# Mutating a nanobody against a DUF4351 domain-containing protein

The target was a DUF4351 domain-containing protein from Lysinibacillus sp. FSL H8-0500.

Target sequence: MSLVDRWRQEGLEEGLLKGLEKGREEGKAEGLAETTILLLTQKFGTVPLDMKEHITKMDAASLKILFINIFNFTKIEEVKYYLK

Starting nanobody sequence: QVQLQESGGGLVQAGGSLRLSCAASGSLSRILAAGWYRQAPGKEREFVAGIVLDRFTNYADSVKGRFTISRDNDTVYLQMNSLKPEDTAVYYCAALTVGLGPGVPGDTYWGQGTQVTVSS

Co-folded model of the target and the binder:
């Protein structure tokens, strides 16, 4: 693992930790939305802008449903069926 | 090439316990998230438990308080206590790894499944 790869990994982990902690303690949906977008980006490489905008407006319960299904998605288009 | 492999399944009486393990057949980049799913005969695969990094967990309502997901480096576990006949299913693990490089996605891995049978 190169030094550049390690820096990317550490930045990703810090972002995930901050989003999850924020989601647990303060404005739950906002932190969970940030975490969900990071995980989807990690899984698929990119997330369409309109999809990101939708995810940032979802409530925590809806975001948890999206999160528990993340492994079942085989393509980013499937996420659309979980946006409410 | 690299595959996840579940172990620890089997036959157990109701009220008993099992511990499932999930490990890779080769080298993986760092696991960011992992989960357990299960599929009973004639039913759709359902979420059981998930973990992000090594500390943030979520559970299906049907197993909360009885099952515990954890991980140790690249091995993922599911401790199953107070088992019920309704827990009978094939259990699958899944993992999402980090991508190395700008815009490079990580990889998703699934295991082949391990049978858990809970007799009444």
């Amino acid at each position: 693992m190169s030094l550049v790869d390690r820096w990317r990994q550490e930045g990703l982990e810090e972002g995930l930790l901050k989003g999850l902690e924020k989601g647990r303690e303060e404005g739950k949906a906002e932190g969970l939305a940030e975490t969900t977008i990071l995980l989807l980006t990690q899984k698929f490489g990119t997330v369409p802008l309109d999809m990101k905008e939708h995810i940032t407006k979802m409530d925590a319960a809806s975001l948890k449903i999206l999160f528990i299904n993340i492994f079942n998605f085989t393509k980013i288009e499937e996420v659309k069926y979980y946006l409410k | 090439q690299v595959q996840l492999q579940e172990s620890g399944g089997g036959l157990v009486q109701a009220g008993g316990s099992l511990r499932l393990s999930c490990a890779a057949s080769g080298s993986l980049s760092r696991i960011l998230a992992a989960g357990w799913y299960r599929q009973a005969p004639g039913k759709e695969r359902e979420f059981v438990a998930g973990i992000v990094l090594d500390r943030f967990t979520n559970y299906a309502d049907s197993v909360k308080g009885r099952f515990t997901i954890s991980r140790d480096n690249d091995t993922v576990y599911l401790q199953m206590n107070s088992l019920k006949p309704e827990d009978t299913a094939v259990y699958y693990c899944a993992a999402l790894t980090v991508g190395l490089g700008p815009g490079v996605p990580g990889d998703t891995y699934w295991g082949q499944g391990t049978q858990v049978t809970v007799s009444s």

All structures and binding effects described here were predicted from computer models of the interface, and none was measured.

## 1. L53→V/F56→W/G101→H

In the nanobody's CDR2, L53 lay against target E13, L16 and L17, and F56 against target L17, L20 and R24. G101 in CDR3 grazed target D5 and R8. The variant ranked about level with the starting design, which remained the current lead. V53 lost target L16, W56 touched target L20 and F67, and H101 stayed peripheral. Both CDR2 mutations preserved hydrophobic character, which may explain the tolerance.

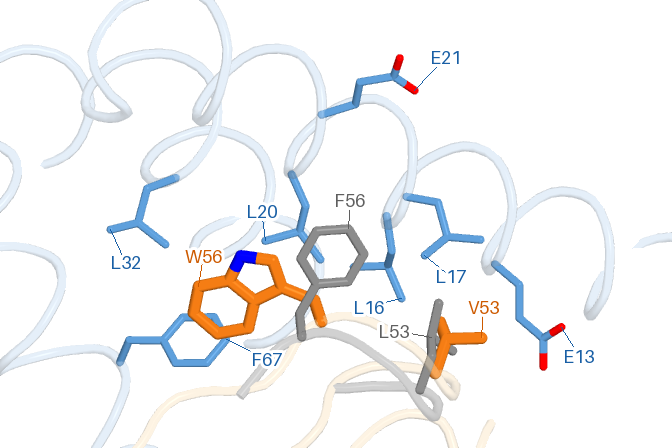
F56→W/L53→V near target E13, L17, L20 and F67, with old side chains gray, new ones orange and target residues blue. Here and below, any dashes link polar atoms that lie close in one sampled model; a bond that most other predictions lack is treated as absent in the text.

## 2. R30→M/L32→Y/P105→M

In CDR1, R30 formed a salt bridge with target E13, and binder L32 touched target L12 and Q42. P105 in CDR3 rested on target F44 and G45. Predicted affinity fell sharply. The variant could not be placed reliably on the target, leaving no contacts to show which mutation was responsible.

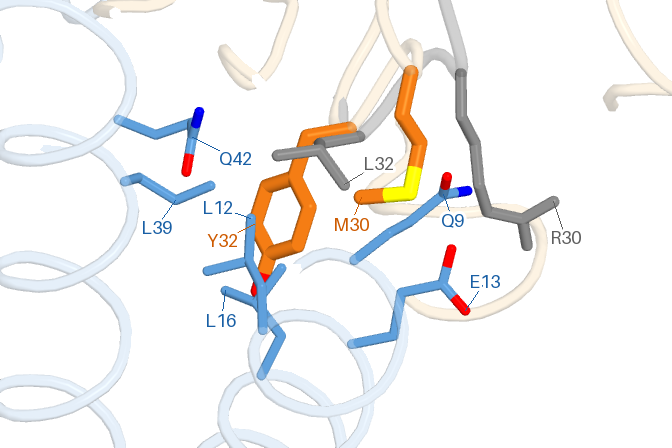
L32→Y/R30→M superimposed on the earlier pose, near target L12, E13 and Q42.

## 3. N58→V

N58 in CDR2 only brushed target F67 and I68. The mutation was predicted to boost binding, and this variant became the current lead. V58 packed against target K64 and F67, and the nanobody shifted, bringing A33 onto target L39 and V52 onto target T35 and L39. The added hydrophobic packing apparently outweighed the loss of R30's salt bridge.

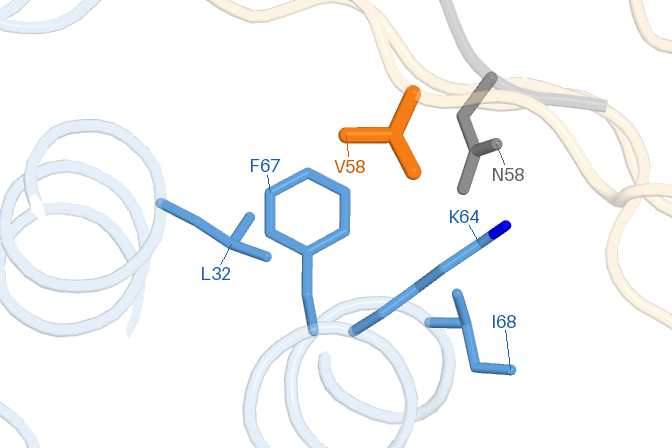
N58→V beside target K64, F67 and I68.

## 4. L32→W/A33→Y/V52→Y

Binder L32, A33 and V52 all met target L39, with V52 also touching target T35 and F67. The variant ranked worse. W32 reached target L12, E13 and L16, Y33 met target F71, and Y52 exchanged target T35 for L20. The nanobody moved, and framework Y37 lost its hydrogen bond to the backbone of target I68. Together, the rings may have been too bulky for the previous fit.

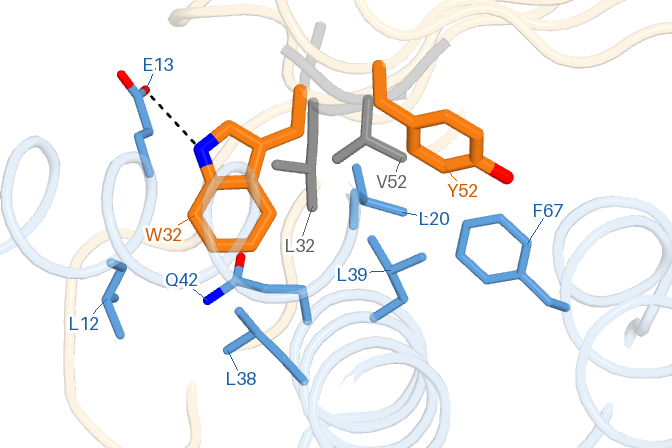
L32→W/V52→Y among target L12, L20, L39, Q42 and F67.

## 5. L32→D

Binder L32 sat against target L39 and Q42. With aspartate there, the nanobody was predicted to bind far worse, and no dependable binding orientation emerged. Burying a charge beside a leucine is costly, so this site probably needed a nonpolar side chain.

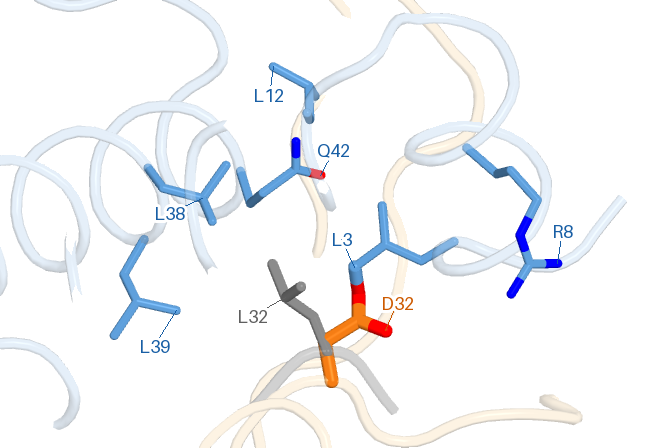
Binder L32→D near target L38, L39 and Q42.

## 6. G35→S/V52→T/P105→S

G35 in CDR1 skimmed target F71, V52 contacted target T35, L39 and F67, and P105 touched target F44. These mutations were predicted to diminish binding. In a shifted pose, S35 packed against target F71 and S105 hydrogen-bonded to the backbone of target G45, but T52 made only faint contact. Threonine replaces one of valine's methyl groups with a hydroxyl, which may have suited this hydrophobic patch poorly.

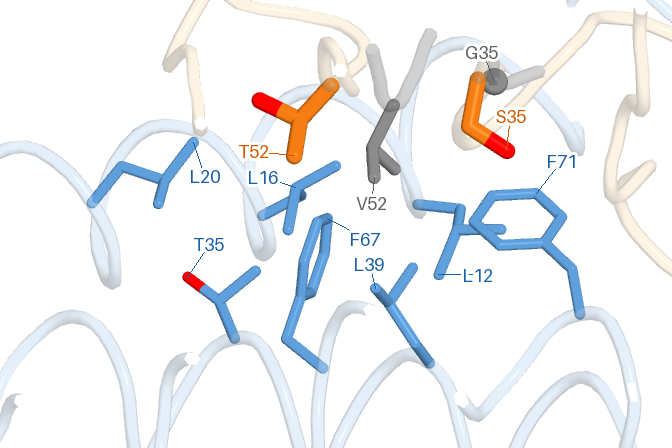
V52→T/G35→S with target T35, L39, F67 and F71.

## 7. F56→H/V98→S/G106→E

F56 lay among target L20, L32, T35 and F67. In CDR3, V98 grazed target Q42, and G106 shared a backbone hydrogen bond with it. Predicted affinity fell. The pose changed and S98 hydrogen-bonded to target Q9 and Q42, but H56 kept only target L20, and E106 had no lasting partner. The new polar contacts seemingly could not repay these losses.

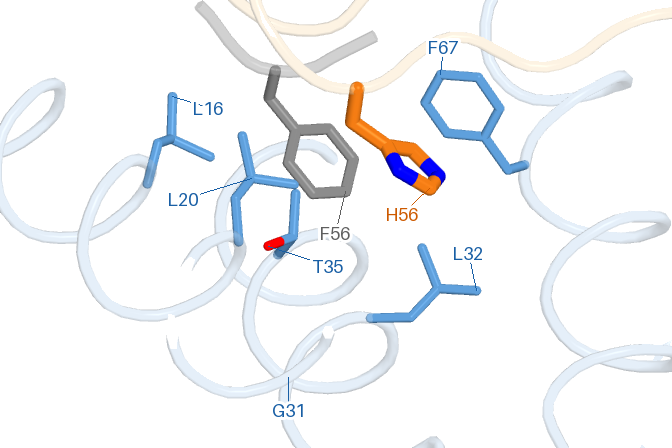
F56→H beside target L20, L32, T35 and F67.

## 8. V58→N/V98→A

V58 rested on target K64 and F67, while V98 scarcely reached target Q42. The variant ranked worse than the current lead. A98 met target Q9, but N58 made little contact, and the nanobody shifted so that its L32 and V52 left target L39. This largely reversed the changes in variant 3, supporting the inference that V58 favored the better pose.

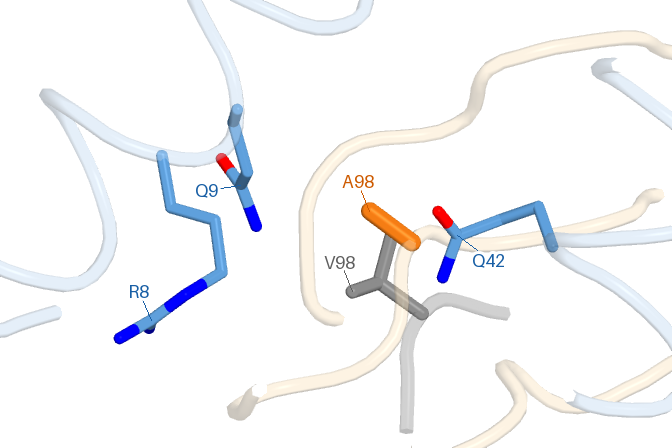
V98→A near target R8, Q9 and Q42.

## 9. L96→V

L96 in CDR3 touched target L39, K43 and F71. Predicted binding was essentially unchanged, and leucine was retained. The shorter valine kept target K43 and F71 but lost L39, suggesting that this last contact was dispensable here.

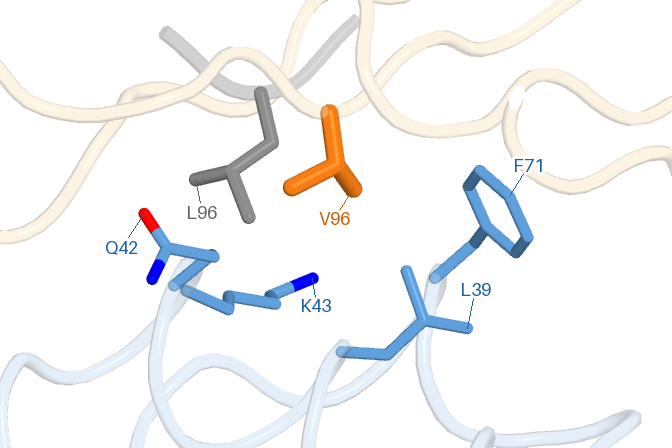
L96→V among target L39, K43 and F71.

## 10. V52→N/A95→G/L96→H

V52 and L96 both contacted target L39 and reached target F67 and F71, respectively, while A95 brushed target F71. The variant ranked far worse and gave no trustworthy pose. Polar groups facing a hydrophobic surface, or a CDR3 loosened by glycine, were plausible causes that could not be separated.

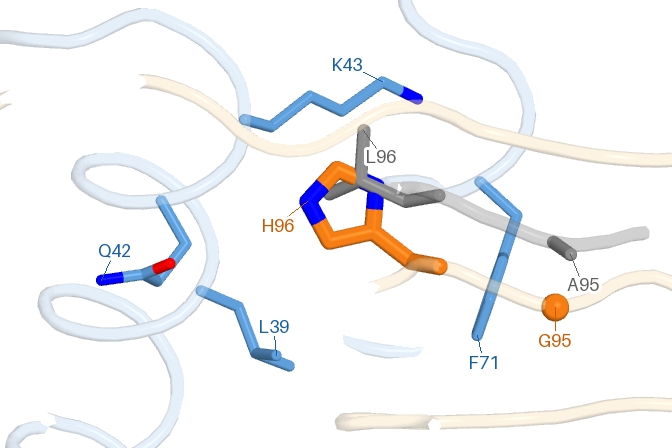
L96→H/A95→G near target L39, K43 and F71.

## 11. L96→F

L96 still spanned target L39, K43 and F71. Phenylalanine was predicted to diminish binding. F96 touched target Q42 in place of L39, and binder L32 and V52 lost target L39 as well. Since valine had been tolerated, the larger ring probably disturbed its neighbors' packing.

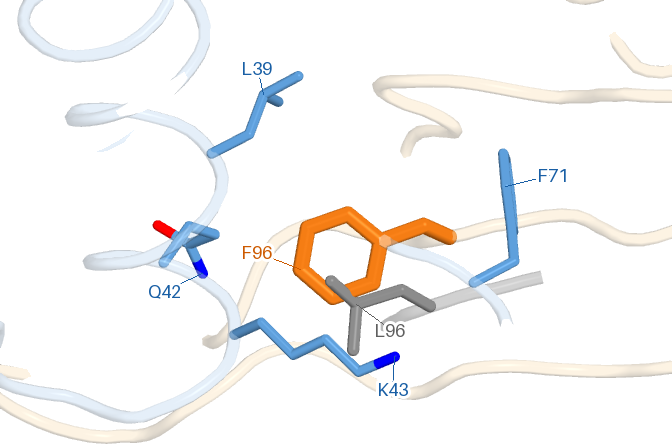
L96→F beside target L39, Q42, K43 and F71.

## 12. R55→V/T97→P

R55 in CDR2 made glancing contact with target L17 and L20, as did T97 in CDR3 with target Q42. Predicted affinity rose, and both mutations entered the current lead. V55 packed against target R24 and K28, and neighboring D54 gained a hydrogen bond to the backbone of target L3. P97 had no persistent contact, and L96 lost target L39 and F71. Removing a positive charge near basic target residues may have helped, although proline could also have contributed by stiffening CDR3.

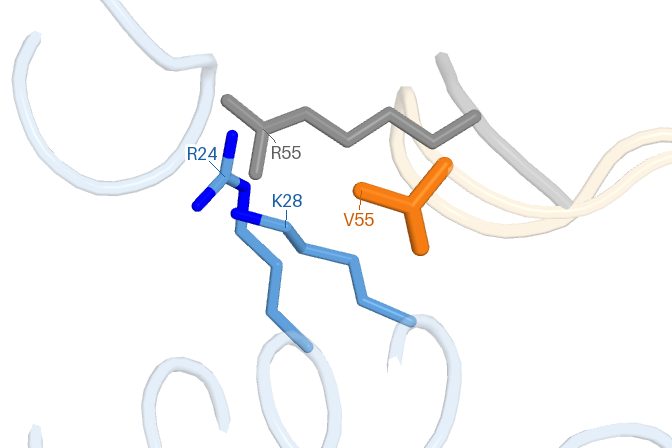
R55→V beside target R24 and K28, with the old binder superimposed on the new pose.

## 13. L53→G/F56→L/G106→R

L53 now touched target W7 and R24, F56 lay on target G31, L32 and T35, and G106 formed a backbone hydrogen bond with target K43. The variant was predicted to bind better and became the current lead. G53 made little contact, L56 kept target L32 and T35, and the R106 backbone bonded to the backbones of target Q42 and K43. Binder L32 gained target L16, L20 and L38. A slimmer CDR2 may have let CDR1 settle closer, but no mutation was tested alone.

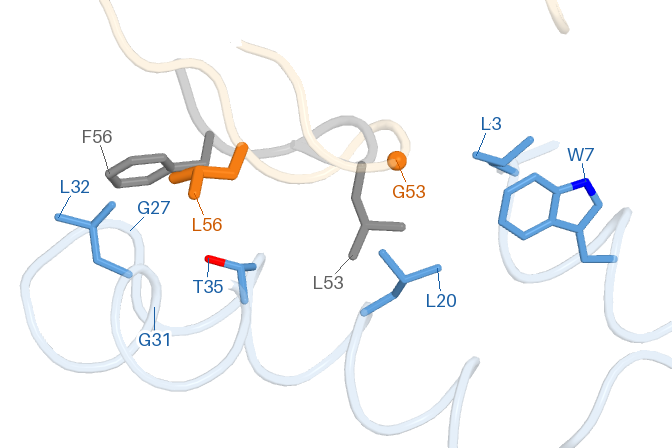
F56→L/L53→G near target W7, L20, L32 and T35.

## 14. R30→W

R30 lay against target W7 and L12 and formed a salt bridge with target E10. The tryptophan variant ranked worse. W30 only grazed target W7, and binder D54 lost a salt bridge with target R24. Arginine probably fitted because it offered both a flexible nonpolar stem and a charged tip.

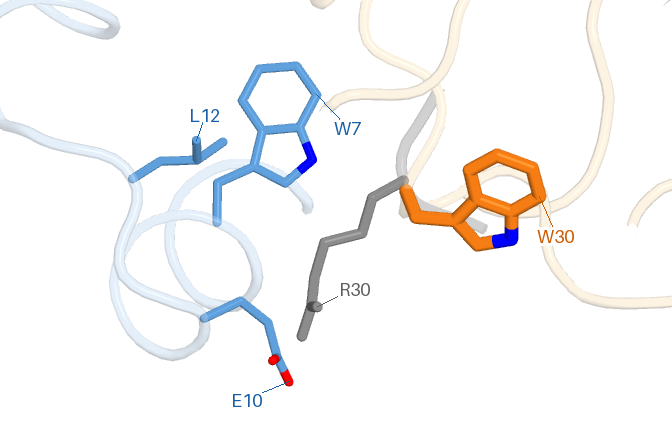
R30→W with target W7, E10 and L12.

## 15. P102→V

P102 in CDR3 hardly reached target E13. Predicted affinity held about steady, and the current lead was kept. V102 was similarly peripheral, suggesting that this position contributed little.

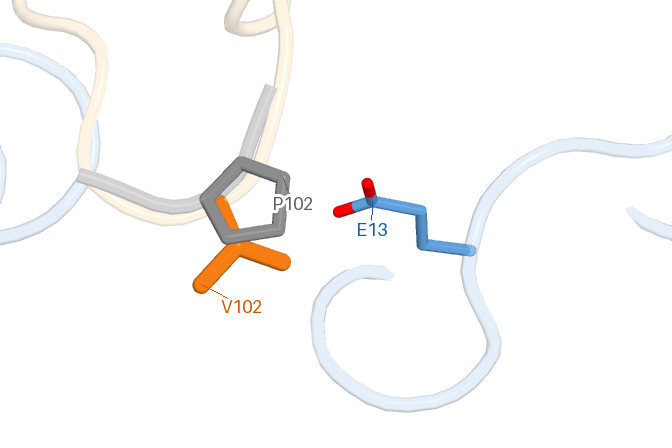
P102→V near target E13.

## 16. P102→L/R106→K

P102 skimmed target E13, while R106 hydrogen-bonded to target Q42 and K43. The variant ranked about the same and was not adopted. L102 remained marginal, and K106 kept the same bonds, presumably because they involved only backbone atoms.

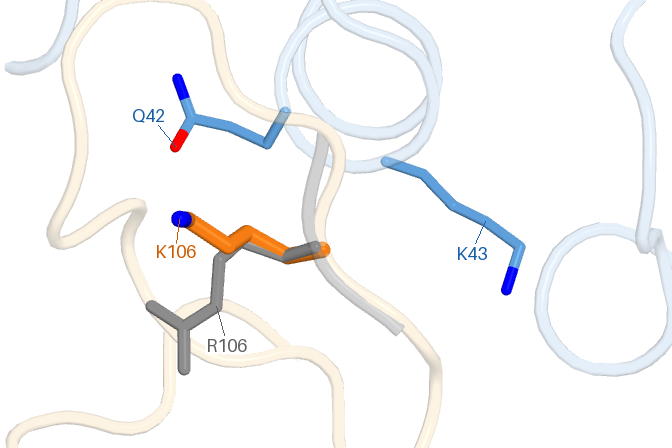
R106→K beside target Q42 and K43.

## The final design and what the target favored

Variant 13 was the best design. It carried L53→G/R55→V/F56→L/N58→V/T97→P/G106→R and ranked far better than the start, with moderate confidence in its predicted interface.

Final sequence: QVQLQESGGGLVQAGGSLRLSCAASGSLSRILAAGWYRQAPGKEREFVAGIVGDVLTVYADSVKGRFTISRDNDTVYLQMNSLKPEDTAVYYCAALPVGLGPGVPRDTYWGQGTQVTVSS

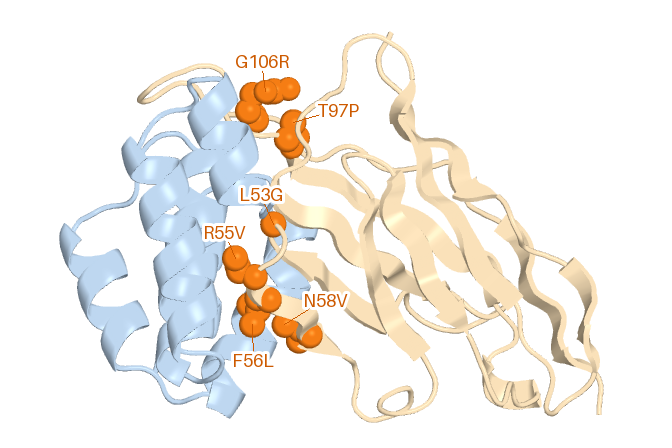
The final complex, with the target pale blue, the binder pale orange and side chains that differ from the start as orange spheres.

The predictions favored medium-sized aliphatic side chains against the target's helices. Binder L32, V52 and L96 gathered around target L39, V55 faced target L20 and R24, and L56 covered target L32 and T35. V58, against target K64 and F67, was the only gain traced to a single mutation. Framework Y37, F47 and W110, never varied, covered target I68 and F71.

Around this core, the models favored arginine at binder position 30 beside target E10, and a backbone at position 106 able to pair with target Q42 and K43, whether it carried arginine or lysine. Binder position 102 tolerated valine and leucine. The predictions argued against aspartate at binder position 32 and aromatic rings at 30 or 96. Less certainly, because the mutations came in groups, they also disfavored rings at 32, 33 and 52 and polar side chains at 52 and 56.